# Designing a minibinder against a DUF4332 domain

The starting design is a 68-residue minibinder with three helices, and it has no reliably modelled position on its target, a DUF4332 domain-containing protein from Geminicoccaceae. All structures here are predicted, and every effect comes from comparing computed interfaces, with nothing measured.

Target sequence: MAQDPSRSDWPAWSLPISKLRGVPQTARVRLKSRRITNCGQLLAAAAVAERRQSLARATGIDPLVLEAVVRRADMSRVNGIGAVFGMMLEELDILDVGALARQDPARLHGSLRDYNRQERIARRSPTPEEVEDWVRQARALPQVVTCPEEEPSS

Starting binder: MSFFERFLDRLERYRPYFSSEEAYEEMLREFRRRFRSARRVKGGELSERSARRRAVAFLMWVLSEEEQ

Modelled complex:
């Protein structure tokens, strides 16, 4: 019955950066030279905006590209989204686990369905149960990504 | 200068990643199309912050396609 406490890993954190959608090879190579090859390592090094900015300077990776890679790494911690639905979430400005956790599942489902009905990028829209599960997962995960430009306009 | 023009200026540093001027210009046309579509989804004007993030996500996607 005794479980190894270290086994409470988040499988998405061990996901190789090479499996993330749309990560340029030059960015992956520069991260690898700093021994950052999976999403957990990337989030540890760069989820906090100030640390991310330092990493961008040290690696020469465009800060906006690095931010996008970090946000995709963060979102990959949520199982069941997939590449197409993940792209839809990004189009709705839901870019990381924190943003997803703040969503109302029913409202989010409606927005995703309306988006897919209009844009027709997926063969099916996510079900209400799928969206509820994503939000539940997000709410259970540590919210680690920060962004200096998240301050409200006004 | 508009956000769109400022961001196009930033995209110029990535021009060498494309196999031809035609490929780069096709990418720009697709970016414009998707930018307009995103405005429809959001129900109006995108904030500069939101537009910037979408533009970078698009660029990353395009660059990944060119590397394959």
């Amino acid at each position: 019955m005794a479980q190894d406490p270290s086994r409470s890993d988040w499988p998405a954190w061990s996901l190789p950066i090479s499996k993330l959608r749309g990560v340029p090879q030059t960015a992956r190579v520069r991260l690898k030279s700093r021994r950052i090859t999976n999403c957990g390592q990337l989030l540890a090094a760069a989820a906090v905006a100030e640390r991310r900015q330092s990493l961008a300077r040290a690696t020469g990776i465009d800060p906006l590209v690095l931010e996008a890679v970090v946000r995709r790494a963060d979102m990959s911690r949520v199982n069941g989204i997939g590449a197409v639905f993940g792209m839809m979430l990004e189009e709705l400005d839901i870019l990381d686990v924190g943003a997803l956790a703040r969503q109302d599942p029913a409202r989010l489902h409606g927005s995703l369905r309306d988006y897919n009905r209009q844009e027709r990028i997926a063969r099916r829209s996510p079900t209400p149960e799928e969206v509820e599960d994503w939000v539940r997962q997000a709410r259970a995960l540590p919210q680690v990504v920060t962004c200096p430009e998240e301050e409200p306009s006004s | 200068m508009s956000f769109f023009e400022r961001f196009l200026d930033r995209l110029e540093r990535y021009r060498p990643y494309f196999s031809s001027e035609e490929a780069y210009e096709e990418m720009l046309r697709e970016f414009r199309r998707r930018f307009r579509s995103a405005r429809r989804v959001k129900g109006g004007e995108l904030s500069e912050r939101s537009a910037r993030r979408r533009a970078v996500a698009f660029l990353m996607w395009v660059l990944s396609e060119e590397e394959q």

Substitutions are always in the binder. Each mutant is compared with the parent sequence, meaning the best design so far.

## Mutant 1

What does Y14N + M60Y do?

Prediction: The mutant underperforms in silico. Helix 1 loses an aromatic ring and helix 3 gains one, but neither design docks convincingly, so contacts cannot explain the drop.

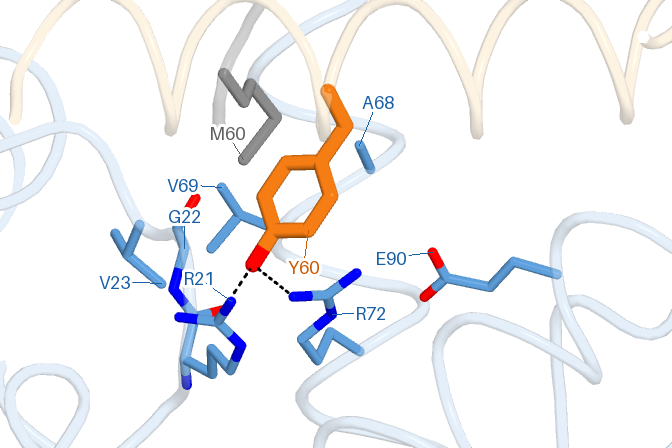
M60Y near target R21, G22 and R72, with the old side chain gray, the new one orange and target residues blue. Each close-up shows one of several predicted models, with close polar atoms joined by dashes; some don't hold up in repeat predictions, and the text doesn't count them.

## Mutant 2

How does R40D + R49Q + M60Q fare?

Prediction: The modelled interaction gets weaker. Helix 2 has a charge reversed, while helix 3 trades arginine and methionine for glutamines. Placement stays uncertain, leaving the cause unknown.

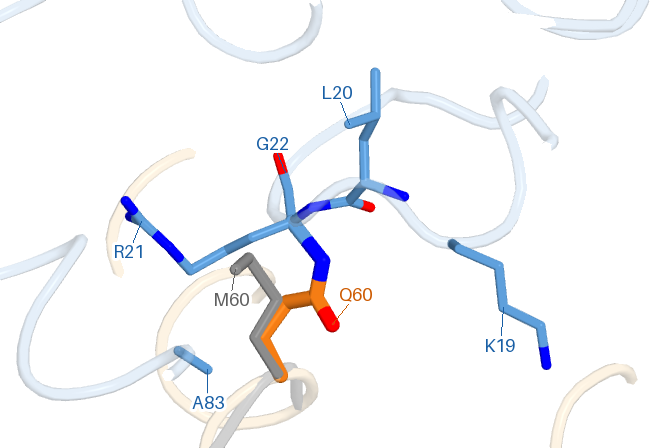
An overlay of M60Q near target K19, L20 and R21.

## Mutant 3

What happens with S50Q + E67Q?

Prediction: Predicted binding is essentially unchanged. These helix 3 glutamines yield no dependable pose, and the parent sequence stays.

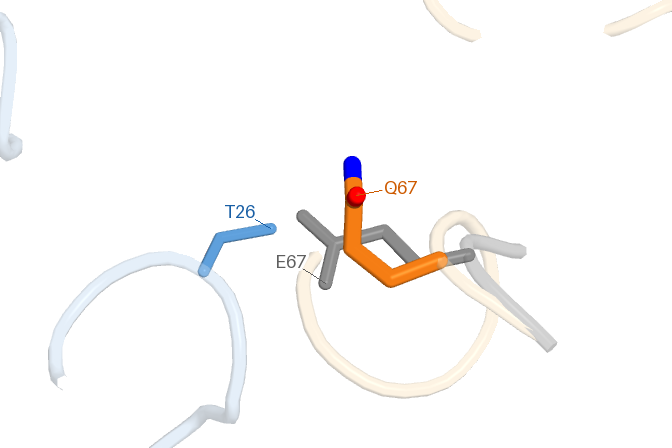
An overlay of E67Q beside target T26.

## Mutant 4

What is the effect of R54S + E67Y?

Prediction: This is a poorer predicted binder. Helix 3 gives up a positive and a negative charge, with no trustworthy interface to interpret before or after.

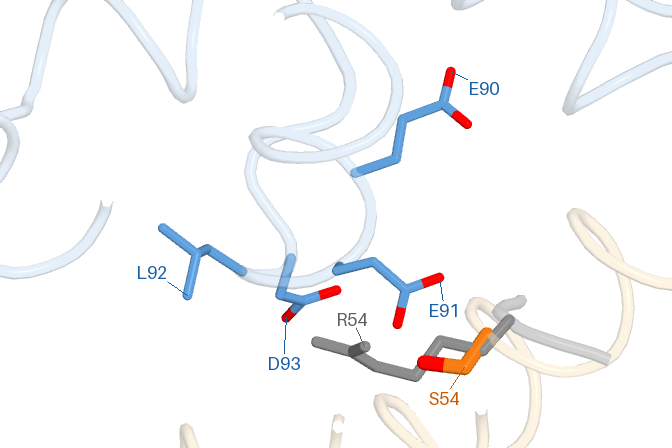
R54S near target E90, E91 and D93.

## Mutant 5

How does A38V + R53M + M60D compare?

Prediction: The predicted effect is negative. Helix 2 gains bulk and helix 3 becomes more acidic, but the binder's position remains too uncertain to say why.

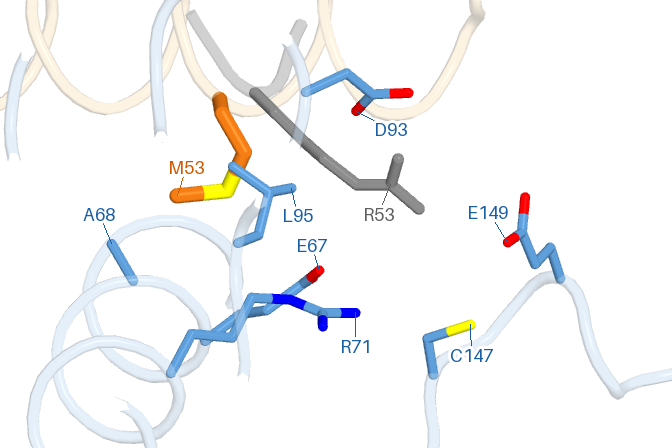
R53M near target E67, R71 and D93.

## Mutant 6

What does S37T do?

Prediction: The mutant far outperforms the parent sequence in silico and replaces it. A confident pose appears, with T37 on helix 2 resting against target Y115, Q118 and E119 and hydrogen bonding to E119.

Threonine keeps serine's hydroxyl and adds a methyl group, which plausibly fills space against the target helix. As the only substitution, it accounts for the gain.

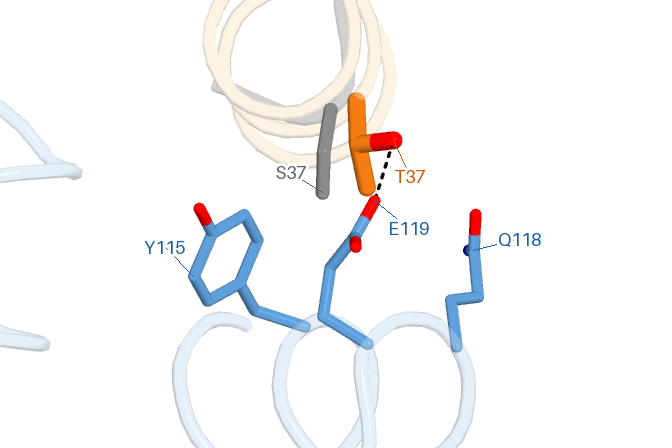
An overlay of S37T against target Y115, Q118 and E119.

## Mutant 7

What follows from R34G + R54I + V56I?

Prediction: The modelled interaction gets much weaker, and the pose becomes unreliable. In the parent sequence, R34 on helix 2 forms a salt bridge with target E91 and leans on I121. On helix 3, R54 lies against target E90, E91 and D93, and V56 against target L64 and V65. Removing arginines from an acidic patch is a likely cause, though the effects cannot be separated.

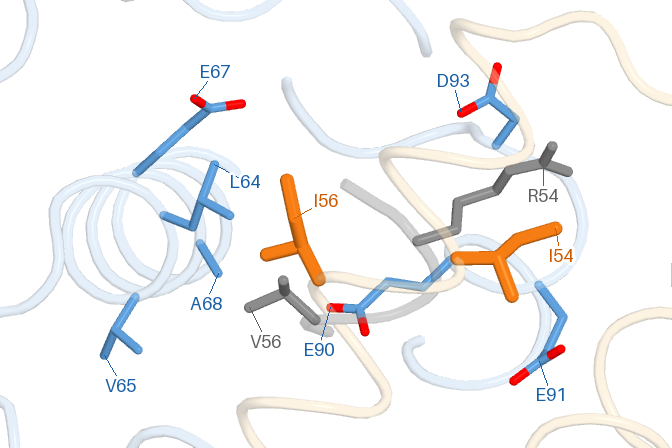
R54I and V56I with target L64, V65, E90, E91 and D93.

## Mutant 8

How does R13E + Y14L + M60A perform?

Prediction: The combination is predicted to weaken binding. Helix 1 lets go of target D62, losing the R13 salt bridge and the Y14 hydrogen bond, along with Y14's packing on target V65. Glutamate would be expected to repel that aspartate.

On helix 3, M60 packs against target G22, V65 and A68, whereas alanine only grazes the surface. New salt bridges, including binder R53 to target D93, evidently do not compensate.

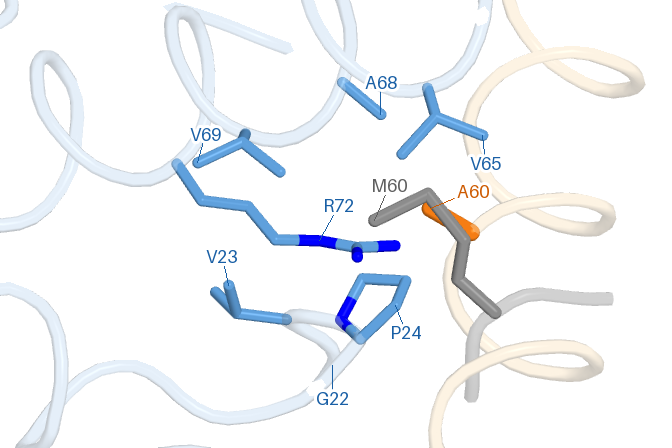
M60A near target G22, P24, V65 and A68.

## Mutant 9

What happens with R34N + E45D?

Prediction: This is a far poorer predicted binder, with no settled pose. Loop residue E45 only brushes target R107 in the parent sequence, so suspicion falls on position 34. Asparagine is short and neutral, and cannot replace arginine's salt bridge to target E91.

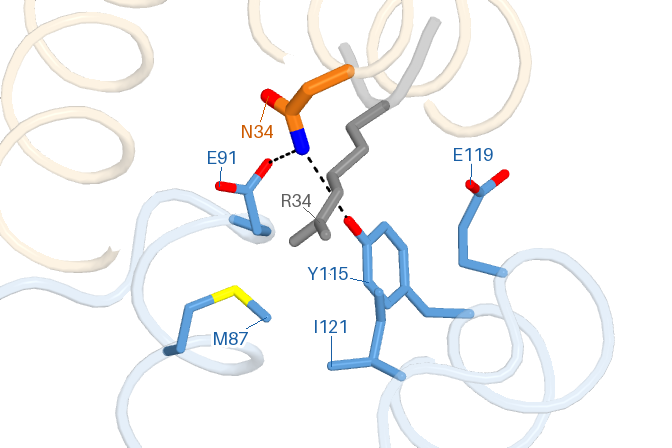
R34N near target E91 and I121.

## Mutant 10

What does R54Y + F58Y do?

Prediction: The mutant underperforms in silico. Y54 still touches target E91 and gains a hydrogen bond to Y115, but gives up arginine's contacts with E90 and D93. Position 58 hardly meets the target either way. The hydrogen bonds from binder Y14 and R40 also disappear. The acidic patch probably prefers a positive charge at 54.

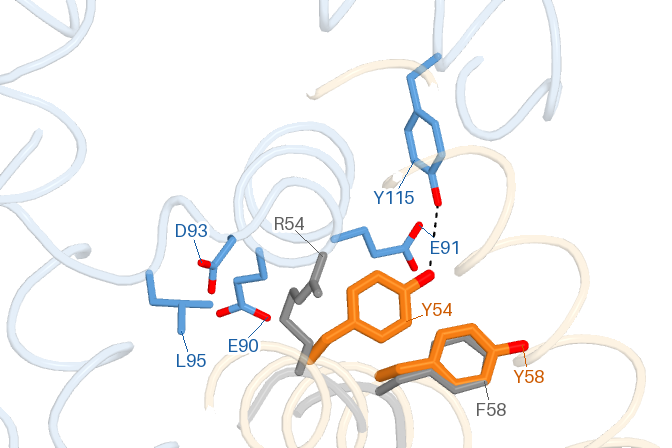
R54Y and F58Y near target E90, E91, D93 and Y115.

## Mutant 11

How does A38F + S50Q fare?

Prediction: The predicted effect is strongly negative, and docking becomes uncertain. A38 on helix 2 lightly touches target E91, L92 and Y115, where a phenyl ring may not fit. Replacing S50 may also cost its hydrogen bond to target D93.

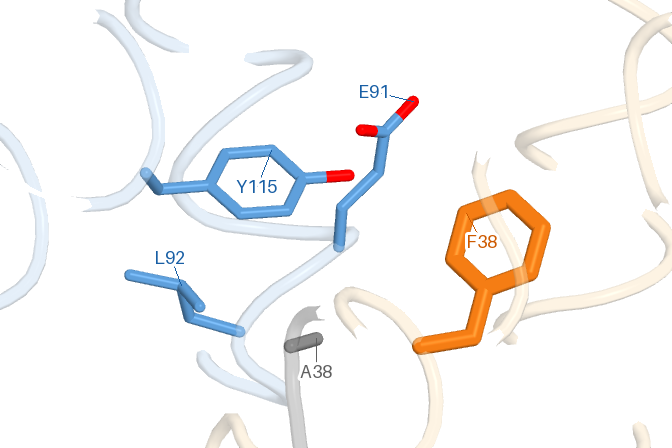
An overlay of A38F near target E91, L92 and Y115.

## Mutant 12

What is the effect of Y17E + K42I?

Prediction: The modelled interaction gets stronger, and both substitutions carry forward. Position 17 on helix 1 makes no lasting target contact in either form. On helix 2, I42 loses lysine's hydrogen bond to the backbone of target L92 but still packs on that leucine. A hydrophobic partner may suit it better, although the contacts do not clearly explain the gain.

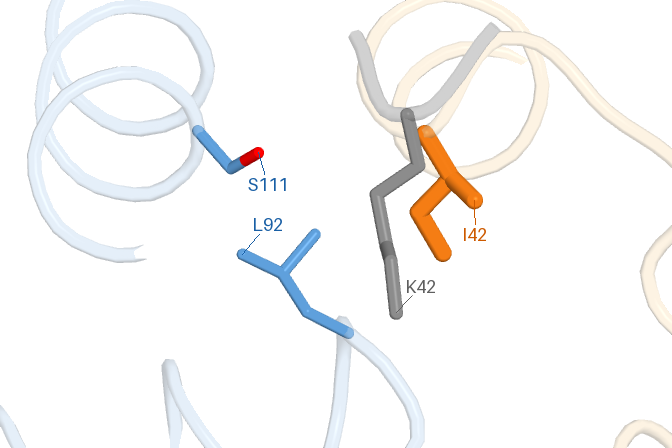
K42I beside target L92 and S111.

## Mutant 13

What follows from R34Q + T37A + R40P?

Prediction: These substitutions are predicted to weaken binding sharply, leaving no credible pose. Glutamine lacks the charge for the salt bridge to target E91, and alanine lacks the hydroxyl that bonds to target E119. R40 scarcely reaches target Q118, but proline could distort helix 2. Any of these might be responsible.

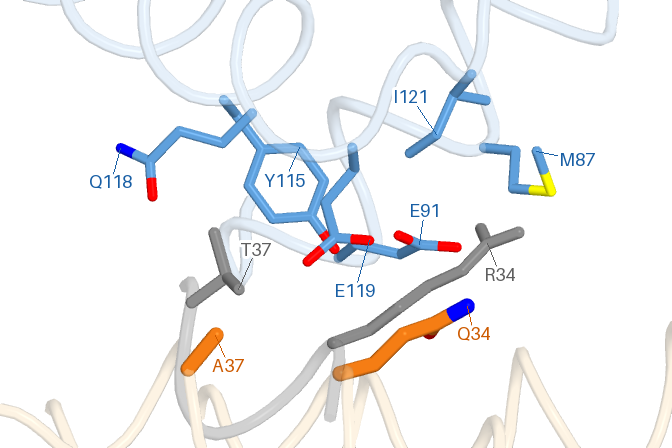
An overlay of R34Q and T37A with target E91, Y115 and E119.

## Mutant 14

How does A57G + M60A + Q68R compare?

Prediction: It is a better predicted binder and becomes the parent sequence. G57 keeps the backbone hydrogen bond to target R72. A60 retains methionine's contact with target P24 but drops those with G22, V65 and A68. R68 at the binder's tail newly packs on target R21, despite their like charges.

Binder S64 now engages target G22 and V23, while binder R10 loses its salt bridge to D62. Smaller side chains may let helix 3 settle against the target loop. M60A also appears in mutant 8, which underperforms, so its own contribution is unclear.

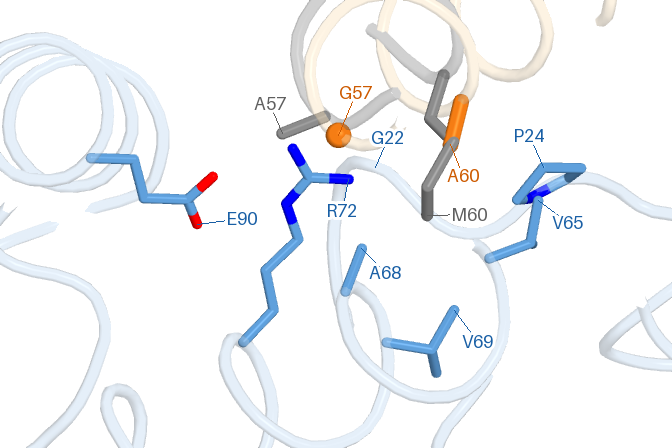
M60A and A57G near target G22, P24 and R72.

## Mutant 15

What does Y14R + A60R + E67Y do?

Prediction: The modelled interaction gets far weaker, and the binder has no clear placement. In the parent sequence, Y14 contacts target D62 and V65, A60 sits against target P24, and binder E67 touches P24 and hydrogen bonds to the backbone of Q25. Bulkier residues at 60 and 67 may crowd this region, and arginine at 14 sacrifices aromatic packing.

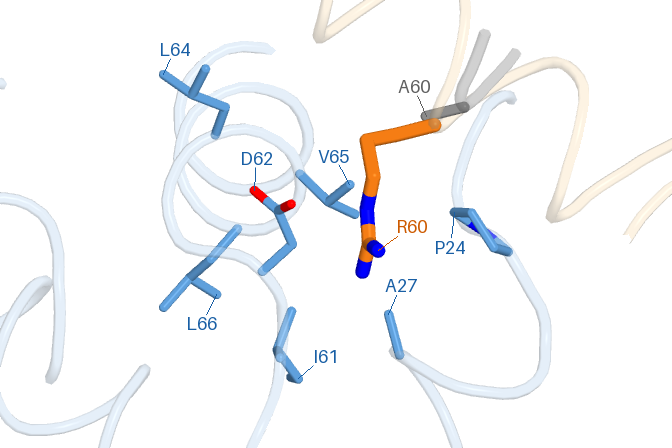
An overlay of A60R near target P24, D62 and V65.

## Mutant 16

What happens with Y14F + V41I + A55I?

Prediction: The predicted effect is positive, and all three substitutions are kept. F14 still packs on target D62 and V65 without tyrosine's hydrogen bond, suggesting that the ring matters more than the hydroxyl. I41 keeps valine's contacts with target S111, D114 and Y115 but leaves L92. Position 55 has no stable target contact before or after.

Binder R39 and R54 gain salt bridges to target D93 as the S50 hydrogen bond disappears. This rearrangement may explain the gain, but no substitution can be credited alone.

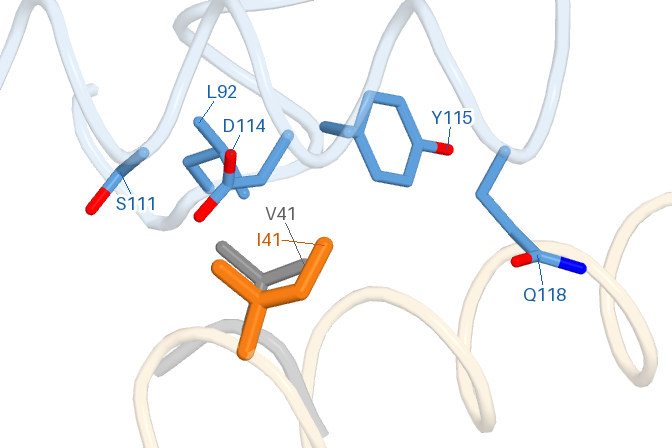
V41I near target S111, D114 and Y115.

## The final design

Mutant 16 is the best overall, with a confidently modelled interface and far stronger predicted binding than the start. It carries Y14F + Y17E + S37T + V41I + K42I + A55I + A57G + M60A + Q68R.

Final binder: MSFFERFLDRLERFRPEFSSEEAYEEMLREFRRRFRTARRIIGGELSERSARRRIVGFLAWVLSEEER

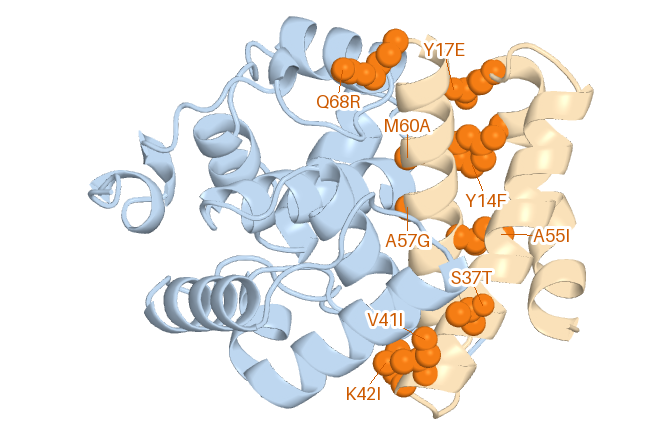
The final complex, with the target pale blue, the binder pale orange and side chains that differ from the start as orange spheres.

## What this target wants

The predictions favor threonine at binder position 37, packing on target Y115 and Q118 and hydrogen bonding to E119. This is the only substitution tested alone. Nearby, isoleucines at 41 and 42 supply hydrophobic contact with target Y115 and L92, respectively.

They also favor positive side chains facing the target's acidic residues. Binder R34 pairs with E91, R39 and R54 with D93, R13 with D62, R33 with E119, R49 with E151, and R53 with target E67. Every mutant replacing R34 is a far poorer predicted binder, though each carries other substitutions.

Elsewhere, the best model has an aromatic ring at 14 against target V65 and small residues at 57 and 60. Binder W61, S64 and E67 lie along the target loop and helix from R21 to Q25.

The predictions disfavor removing the arginines at 34 and 54 or placing an acid at 13. Bulk at 38 or 60 and proline in helix 2 also look risky, although all these warnings rest on combined substitutions.